# Designing a minibinder against a Demequina excisionase family protein

The target was an excisionase family DNA binding protein from Demequina, or possibly one domain of it.

Target sequence: MLQQTQPATLPASLSIAEVASPACLNCSEDSVRRMIARGDLPAYRVGPRMIRIKRRDLERIMRPVTRIDLASASGGRDV

Starting minibinder: SPRITLNATVIMKDEGYTMTIIVNVVREGPAEDAEVHLEIRTNGKVVIRETITLEEAINLLEDMLKDYPDAKGVEGLKELIEKLKELAQ

The two are predicted to dock like this:
Amino acid sequence: MLQQTQPATLPASLSIAEVASPACLNCSEDSVRRMIARGDLPAYRVGPRMIRIKRRDLERIMRPVTRIDLASASGGRDV
Amino acid sequence: SPRITLNATVIMKDEGYTMTIIVNVVREGPAEDAEVHLEIRTNGKVVIRETITLEEAINLLEDMLKDYPDAKGVEGLKELIEKLKELAQ
Repeated sequence: MLQQTQPATLPASLSIAEVASPACLNCSEDSVRRMIARGDLPAYRVGPRMIRIKRRDLERIMRPVTRIDLASASGGRDV
Repeated sequence: SPRITLNATVIMKDEGYTMTIIVNVVREGPAEDAEVHLEIRTNGKVVIRETITLEEAINLLEDMLKDYPDAKGVEGLKELIEKLKELAQ
């Protein structure tokens, strides 16, 4: 339930180029391919060459920062 | 009241892969509100199943045409794209 109400403006199926674009991850296509290879971003092959990414899977890795736990790694409390 | 439907199945083959595109469109109002139910299978496995807009469907299928311009059965994909574009007008 990270996103509750608004439909995203992104298409439901994206190419690697679209995922790499400034509208999405804003990174190189090679970075997207590495994410796919590591299993961090699911991807689907249509035929022998065409790779598609589902918007819902992309949105899972584009998590909004809604809470930051600043204390867990430092072993102390600030504030 | 008139509504427009399109139901199509396109089968394409390339490099030993069989790709199946199944499209069902129902349009009862303006083209931008039409729902396209799109399913794409590769070698029998569903790889895409979405309800999308006409614009999204046309763009995705045009990408597919770019990747598979010489696939067996590609003329069916070209015809499907043209029919979807007619609905989008």

All structures here were computed rather than measured, so every effect on binding is a prediction.

## The target's Arg49 loop and neighboring strand

The first mutant was p.Glu15Arg. In a binder loop, Glu15 rested against the target's Pro48 and formed a salt bridge with its Arg49. The predicted result was a setback, and the starting design remained the current lead. Arg15 kept neither contact and put a positive charge beside Arg49, probably turning attraction into repulsion.

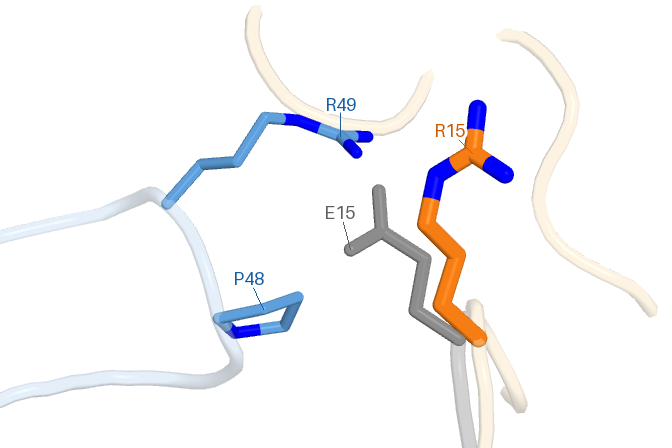
The p.Glu15Arg swap near the target's Pro48 and Arg49, with the old side chain gray, the new one orange and target residues blue. Each close-up shows one of several predicted models, with close polar atoms joined by dashes; only those that persist from model to model count as bonds in the text.

Next came p.Asp67Glu, in the binder's first helix. Asp67 made a backbone hydrogen bond to the target's Arg49 and packed against Met50. In terms of predicted binding, the mutant was superior to the current lead and replaced it. Glu67 kept both contacts and added a salt bridge with Arg49, likely because its extra methylene brought the carboxylate within reach.

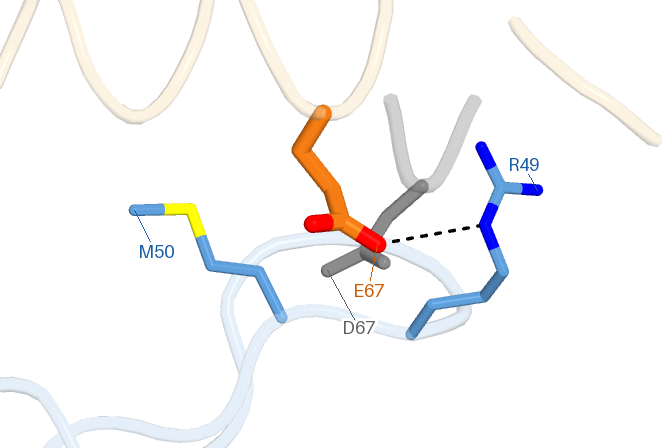
The p.Asp67Glu swap beside the target's Arg49 and Met50.

On the binder's fourth strand, p.Val47Thr changed a valine that only grazed the target's Tyr44, Arg45, Val46 and Lys54. Modeled binding worsened. Thr47 packed against Arg45, so the contacts offered no clear explanation, though a hydroxyl may be costly to bury here.

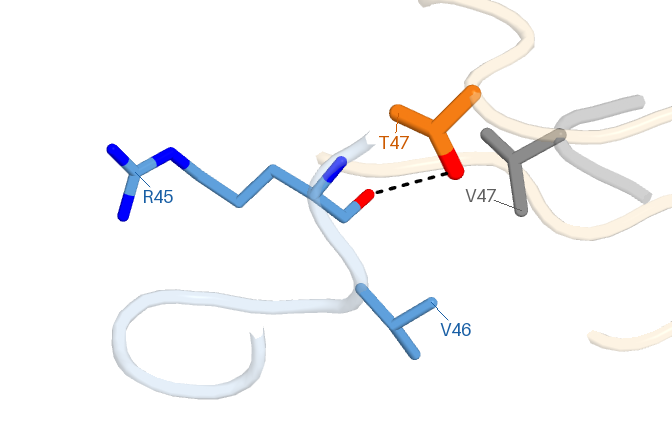
The p.Val47Thr swap near the target's Arg45 and Val46.

One position along, p.Ile48Phe replaced an isoleucine that leaned on the target's Tyr44. This variant was predicted to be a stronger binder and became the current lead, with Glu67 carried along. Phe48 touched both Tyr44 and Ser13, suggesting that a broad aromatic ring covered this surface better than a branched aliphatic chain.

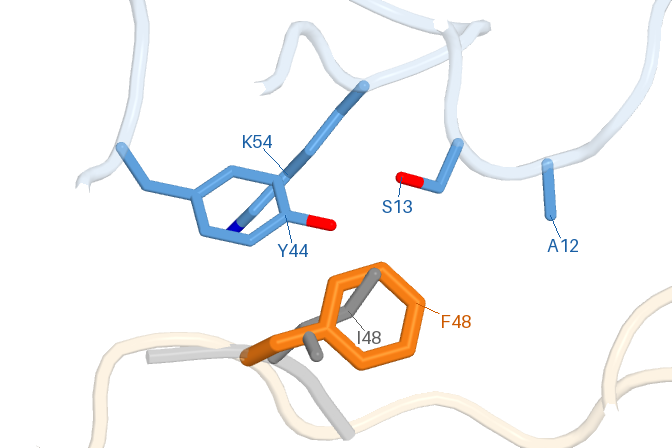
The p.Ile48Phe swap among the target's Ala12, Ser13, Tyr44 and Lys54.

## Around the target's Ala12 and Arg56, and beyond

The swap p.Glu56Asp shortened an acid in the binder's first helix. Glu56 packed on the target's Pro11 and Ala12, hydrogen-bonded to the Ala12 backbone and paired with Arg55. Predicted affinity increased, and Asp56 joined Glu67 and Phe48 in the current lead.

Asp56 kept the packing and hydrogen bond but gave up the salt bridge, while the binder's Phe48 lost touch with the target's Ser13. Those losses did not explain the gain. Perhaps the shorter, less flexible side chain held the backbone hydrogen bond at a lower entropic cost.

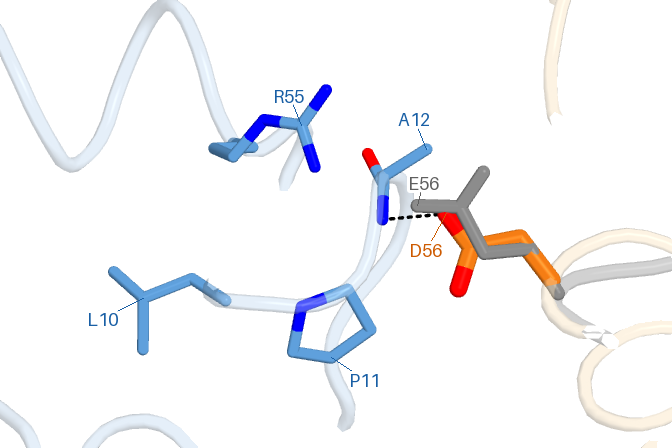
The p.Glu56Asp swap beside the target's Leu10, Pro11, Ala12 and Arg55.

With p.Glu50Lys, the charge was reversed at a fourth-strand residue that formed a salt bridge with the target's Arg56. The computed verdict was a setback. Lys50 found no lasting contact, as might be expected of a positive side chain facing a basic patch.

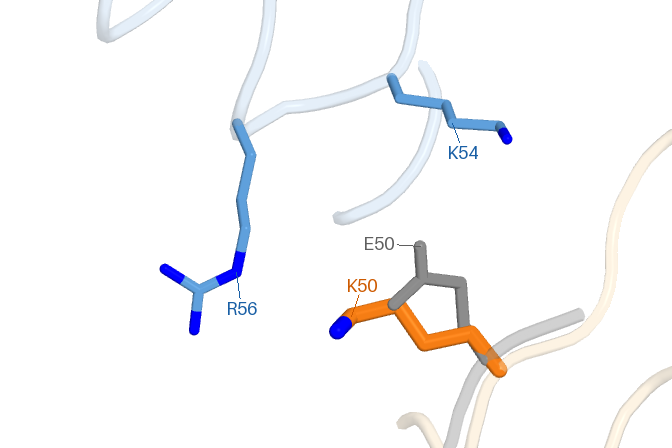
The p.Glu50Lys swap near the target's Lys54 and Arg56.

In the first helix, p.Leu60Tyr replaced a leucine nestled against the target's Ser13 and Arg52. For binding, the mutant was predicted to be inferior to the current lead. Tyr60 retained Ser13 and hydrogen-bonded to Tyr44, but it lost Arg52, and the binder's Asp56 stopped packing on the target's Ala12. The larger ring may have disturbed a close fit that a new hydrogen bond could not make up for.

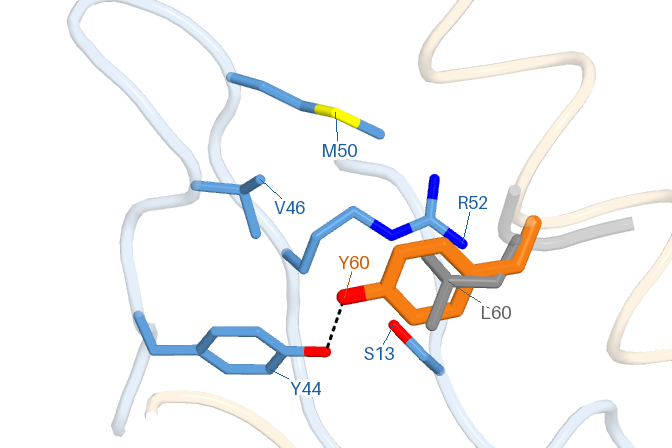
The p.Leu60Tyr swap among the target's Ser13, Tyr44, Val46, Met50 and Arg52.

The mutant p.Arg27Ala trimmed a second-strand residue that had no consistent contact with the target. Predicted binding held, and the current lead kept Arg27. Ala27 was equally uninvolved, which fitted a position outside the interface.

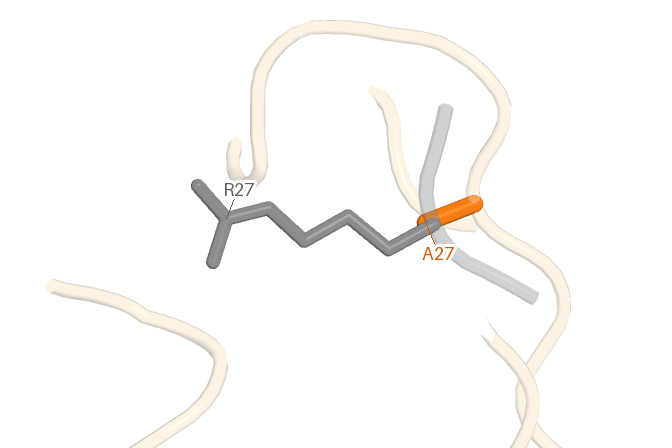
The p.Arg27Ala swap, with no target residue close enough to be drawn.

## Along the target's Arg45 to Met50

On the binder's third strand, p.Thr42Gln changed a threonine that hydrogen-bonded to the backbone of the target's Arg45 and Gly47 and also packed on Gly47. The models made this variant a weaker binder than the current lead. Gln42 kept the Gly47 hydrogen bond and lay against Val46, but lost the bond to Arg45. Threonine's short reach and its hydroxyl, which can both donate and accept, probably suited this backbone better.

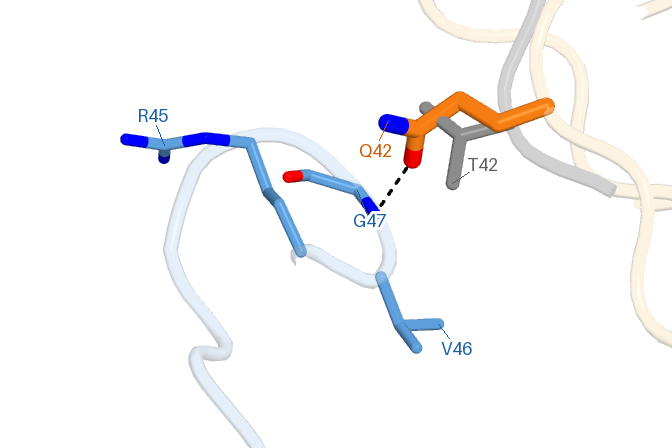
The p.Thr42Gln swap beside the target's Arg45, Val46 and Gly47.

The swap p.Tyr17Trp enlarged a second-strand ring that lay over the target's Gly47 and Pro48. Relative to the current lead, computed affinity decreased. Trp17 touched only Pro48. The binder's Asp14 and Glu15 both lost their salt bridges to the target's Arg49, and Glu15 also left Pro48. Although the binder's Glu50 gained a bridge to the target's Lys54, the bulky indole seemed to have unsettled the fit around the loop.

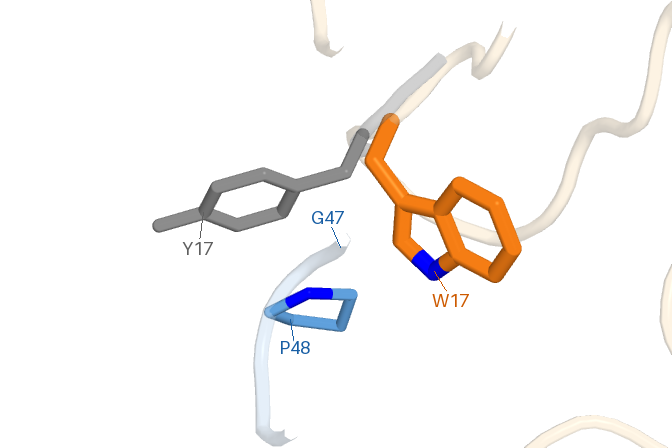
The p.Tyr17Trp swap over the target's Gly47 and Pro48.

In p.Glu67Asn, a neutral amide replaced the helix glutamate that packed on the target's Met50 and held Arg49 through a salt bridge and a backbone hydrogen bond. The prediction was a step backward. Asn67 preserved the hydrogen bond and the packing, which pointed to the missing salt bridge as the likely cost.

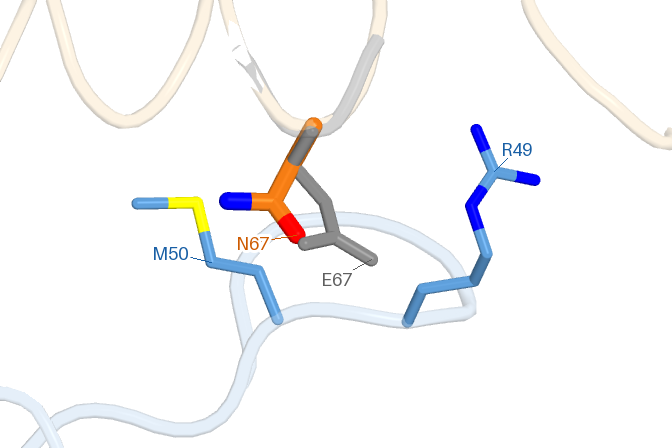
The p.Glu67Asn swap beside the target's Arg49 and Met50.

## The target's Ala12 loop and basic flank

The mutant p.Asp56Leu put a hydrophobic side chain where aspartate packed on the target's Pro11 and Ala12 and hydrogen-bonded to the Ala12 backbone. Its predicted binding was far inferior to the current lead's. Leu56 merely brushed Pro11, Ala12 and Arg55, and the binder's Ile52 also came away from the target's Ala12. Both acids had made the backbone hydrogen bond that leucine's side chain cannot, so that bond probably anchored this edge of the interface.

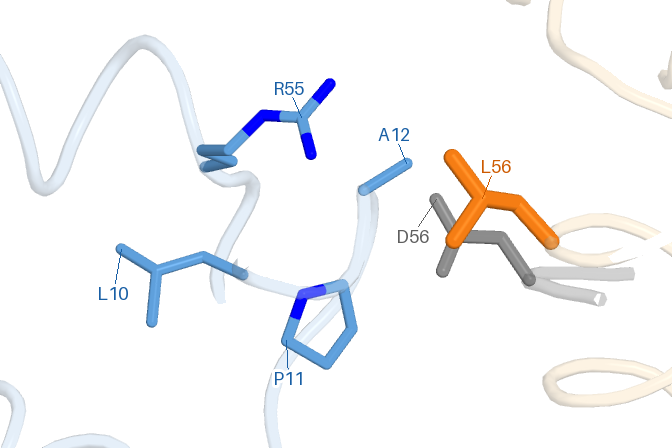
The p.Asp56Leu swap near the target's Leu10, Pro11, Ala12 and Arg55.

Further along the helix, p.Asp63Gly removed a side chain that packed and formed a salt bridge with the target's Arg52, while sitting near the like-charged Glu18. Binding was predicted to worsen. Gly63 had only a glancing contact with Met50. Losing Arg52 apparently outweighed any relief from Glu18, and glycine may also have loosened the helix.

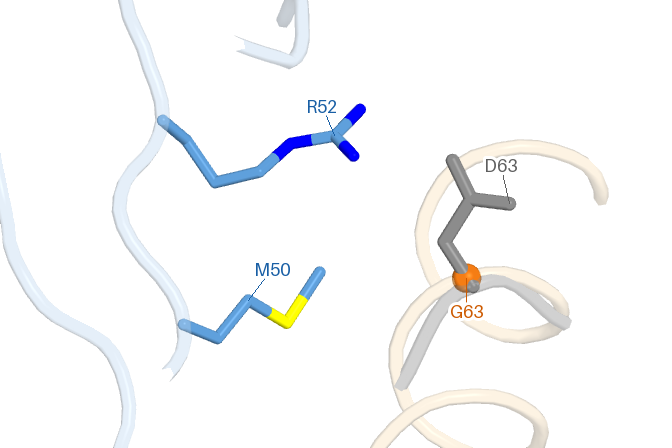
The p.Asp63Gly swap near the target's Met50 and Arg52.

With p.Glu50Trp, a large aromatic replaced the strand glutamate paired with the target's Arg56. This variant came out as a weaker predicted binder than the current lead. Trp50 packed against Ala12 and Arg56 but could form no salt bridge. Together with the lysine result, this suggested that negative charge was what mattered here.

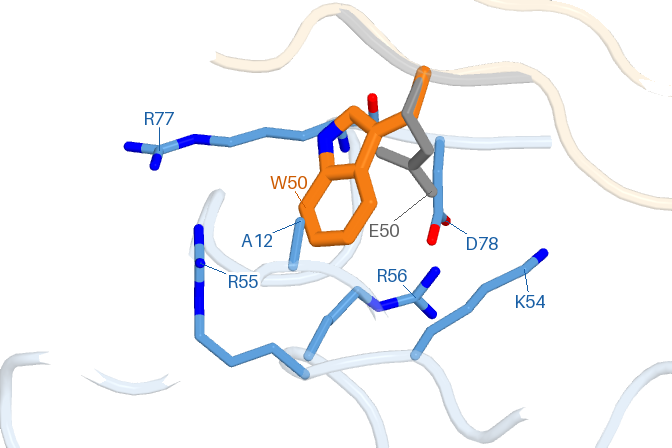
The p.Glu50Trp swap, with the old binder laid onto the new pose, near the target's Ala12, Lys54, Arg55, Arg56, Arg77 and Asp78.

## The target's Val46 and Arg49

On the third strand, p.Ile40Val shortened an isoleucine that rested on the target's Val46. Modeled affinity was maintained, and the current lead kept Ile40. Val40 still reached Val46, so the extra carbon seemed dispensable.

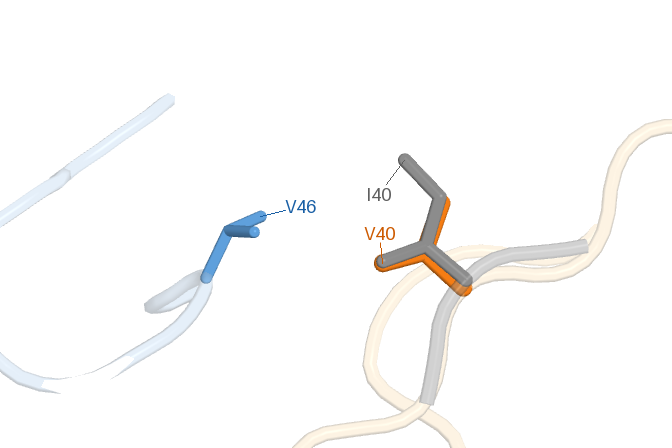
The p.Ile40Val swap beside the target's Val46.

The swap p.Asp14Ser removed a first-strand acid that formed a salt bridge with the target's Arg49. In the predictions this was a neutral change, and Asp14 stayed. Ser14 lost the bridge and only skimmed Pro48. The binder's Glu15 and Glu67 may already have given Arg49 enough negative charge.

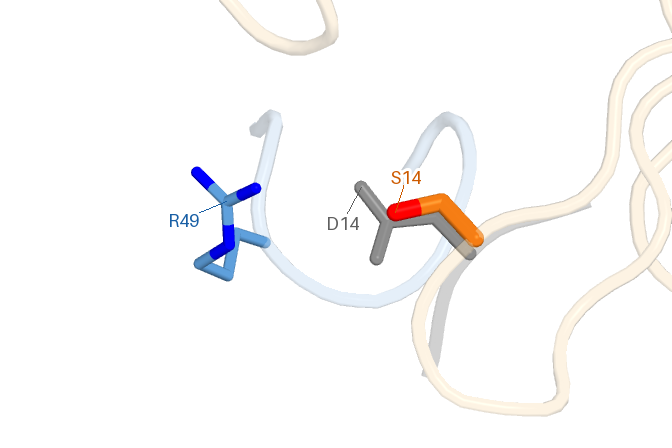
The p.Asp14Ser swap near the target's Arg49.

The mutant p.Glu67Asp restored the starting residue where glutamate had a salt bridge and backbone hydrogen bond to the target's Arg49 and packed on Met50. For predicted binding, it was inferior to the current lead. Asp67 retained only the hydrogen bond. Asparagine and aspartate had both fallen short of glutamate, implying that the position needed length as well as charge.

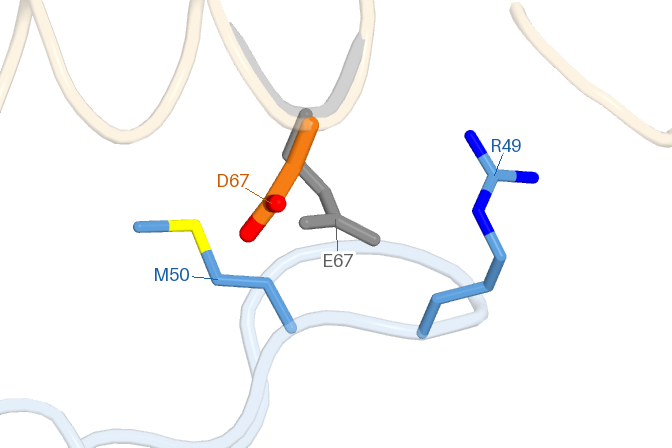
The p.Glu67Asp swap beside the target's Arg49 and Met50.

## What this target wants from a binder

The best design was p.Ile48Phe + p.Glu56Asp + p.Asp67Glu. It was predicted to bind far better than the starting design, with a confidently modeled interface.

Final sequence: SPRITLNATVIMKDEGYTMTIIVNVVREGPAEDAEVHLEIRTNGKVVFRETITLEDAINLLEDMLKEYPDAKGVEGLKELIEKLKELAQ

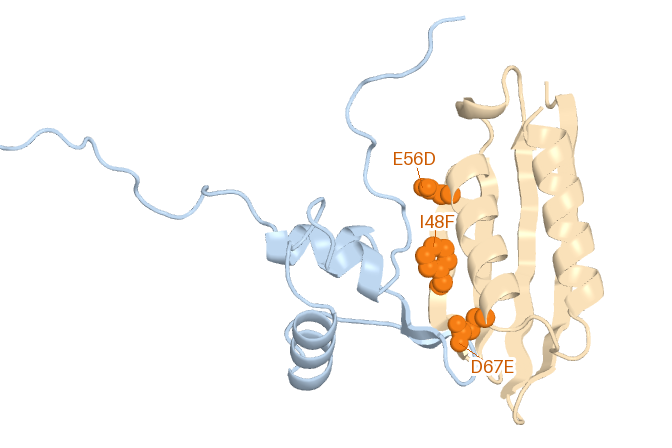
The whole final complex, with the target pale blue, the binder pale orange and the side chains that differ from the start as orange spheres.

The predictions favored acids facing the target's arginines: binder Glu15 and the long Glu67 at Arg49, Asp63 at Arg52, and Glu50 at Arg56. The binder's Asp14 was more expendable. At binder position 56, they favored a short acid that could hydrogen-bond to the target's Ala12 backbone, and at position 42 a small hydroxyl for the backbone of the target's Arg45 and Gly47.

For packing, the models preferred the binder's aromatic Phe48 against the target's Tyr44 and Lys54, with nonpolar Val47 alongside it. Binder Leu60 suited the target's Ser13 and Arg52, Tyr17 suited Gly47 and Pro48, and either isoleucine or valine at position 40 served against Val46. The binder's Met19, Met64 and Tyr68 also lined the target's Val46 to Met50 stretch, with Tyr68 hydrogen-bonding to its backbone, but they were never swapped.

On the binder, the predictions argued against positive charge at 15 or 50, larger rings at 17, 50 or 60, glutamine at 42, threonine at 47, glycine at 63 and shorter side chains at 67. Above all, they disfavored trading the hydrogen-bonding acid at 56 for hydrophobic leucine.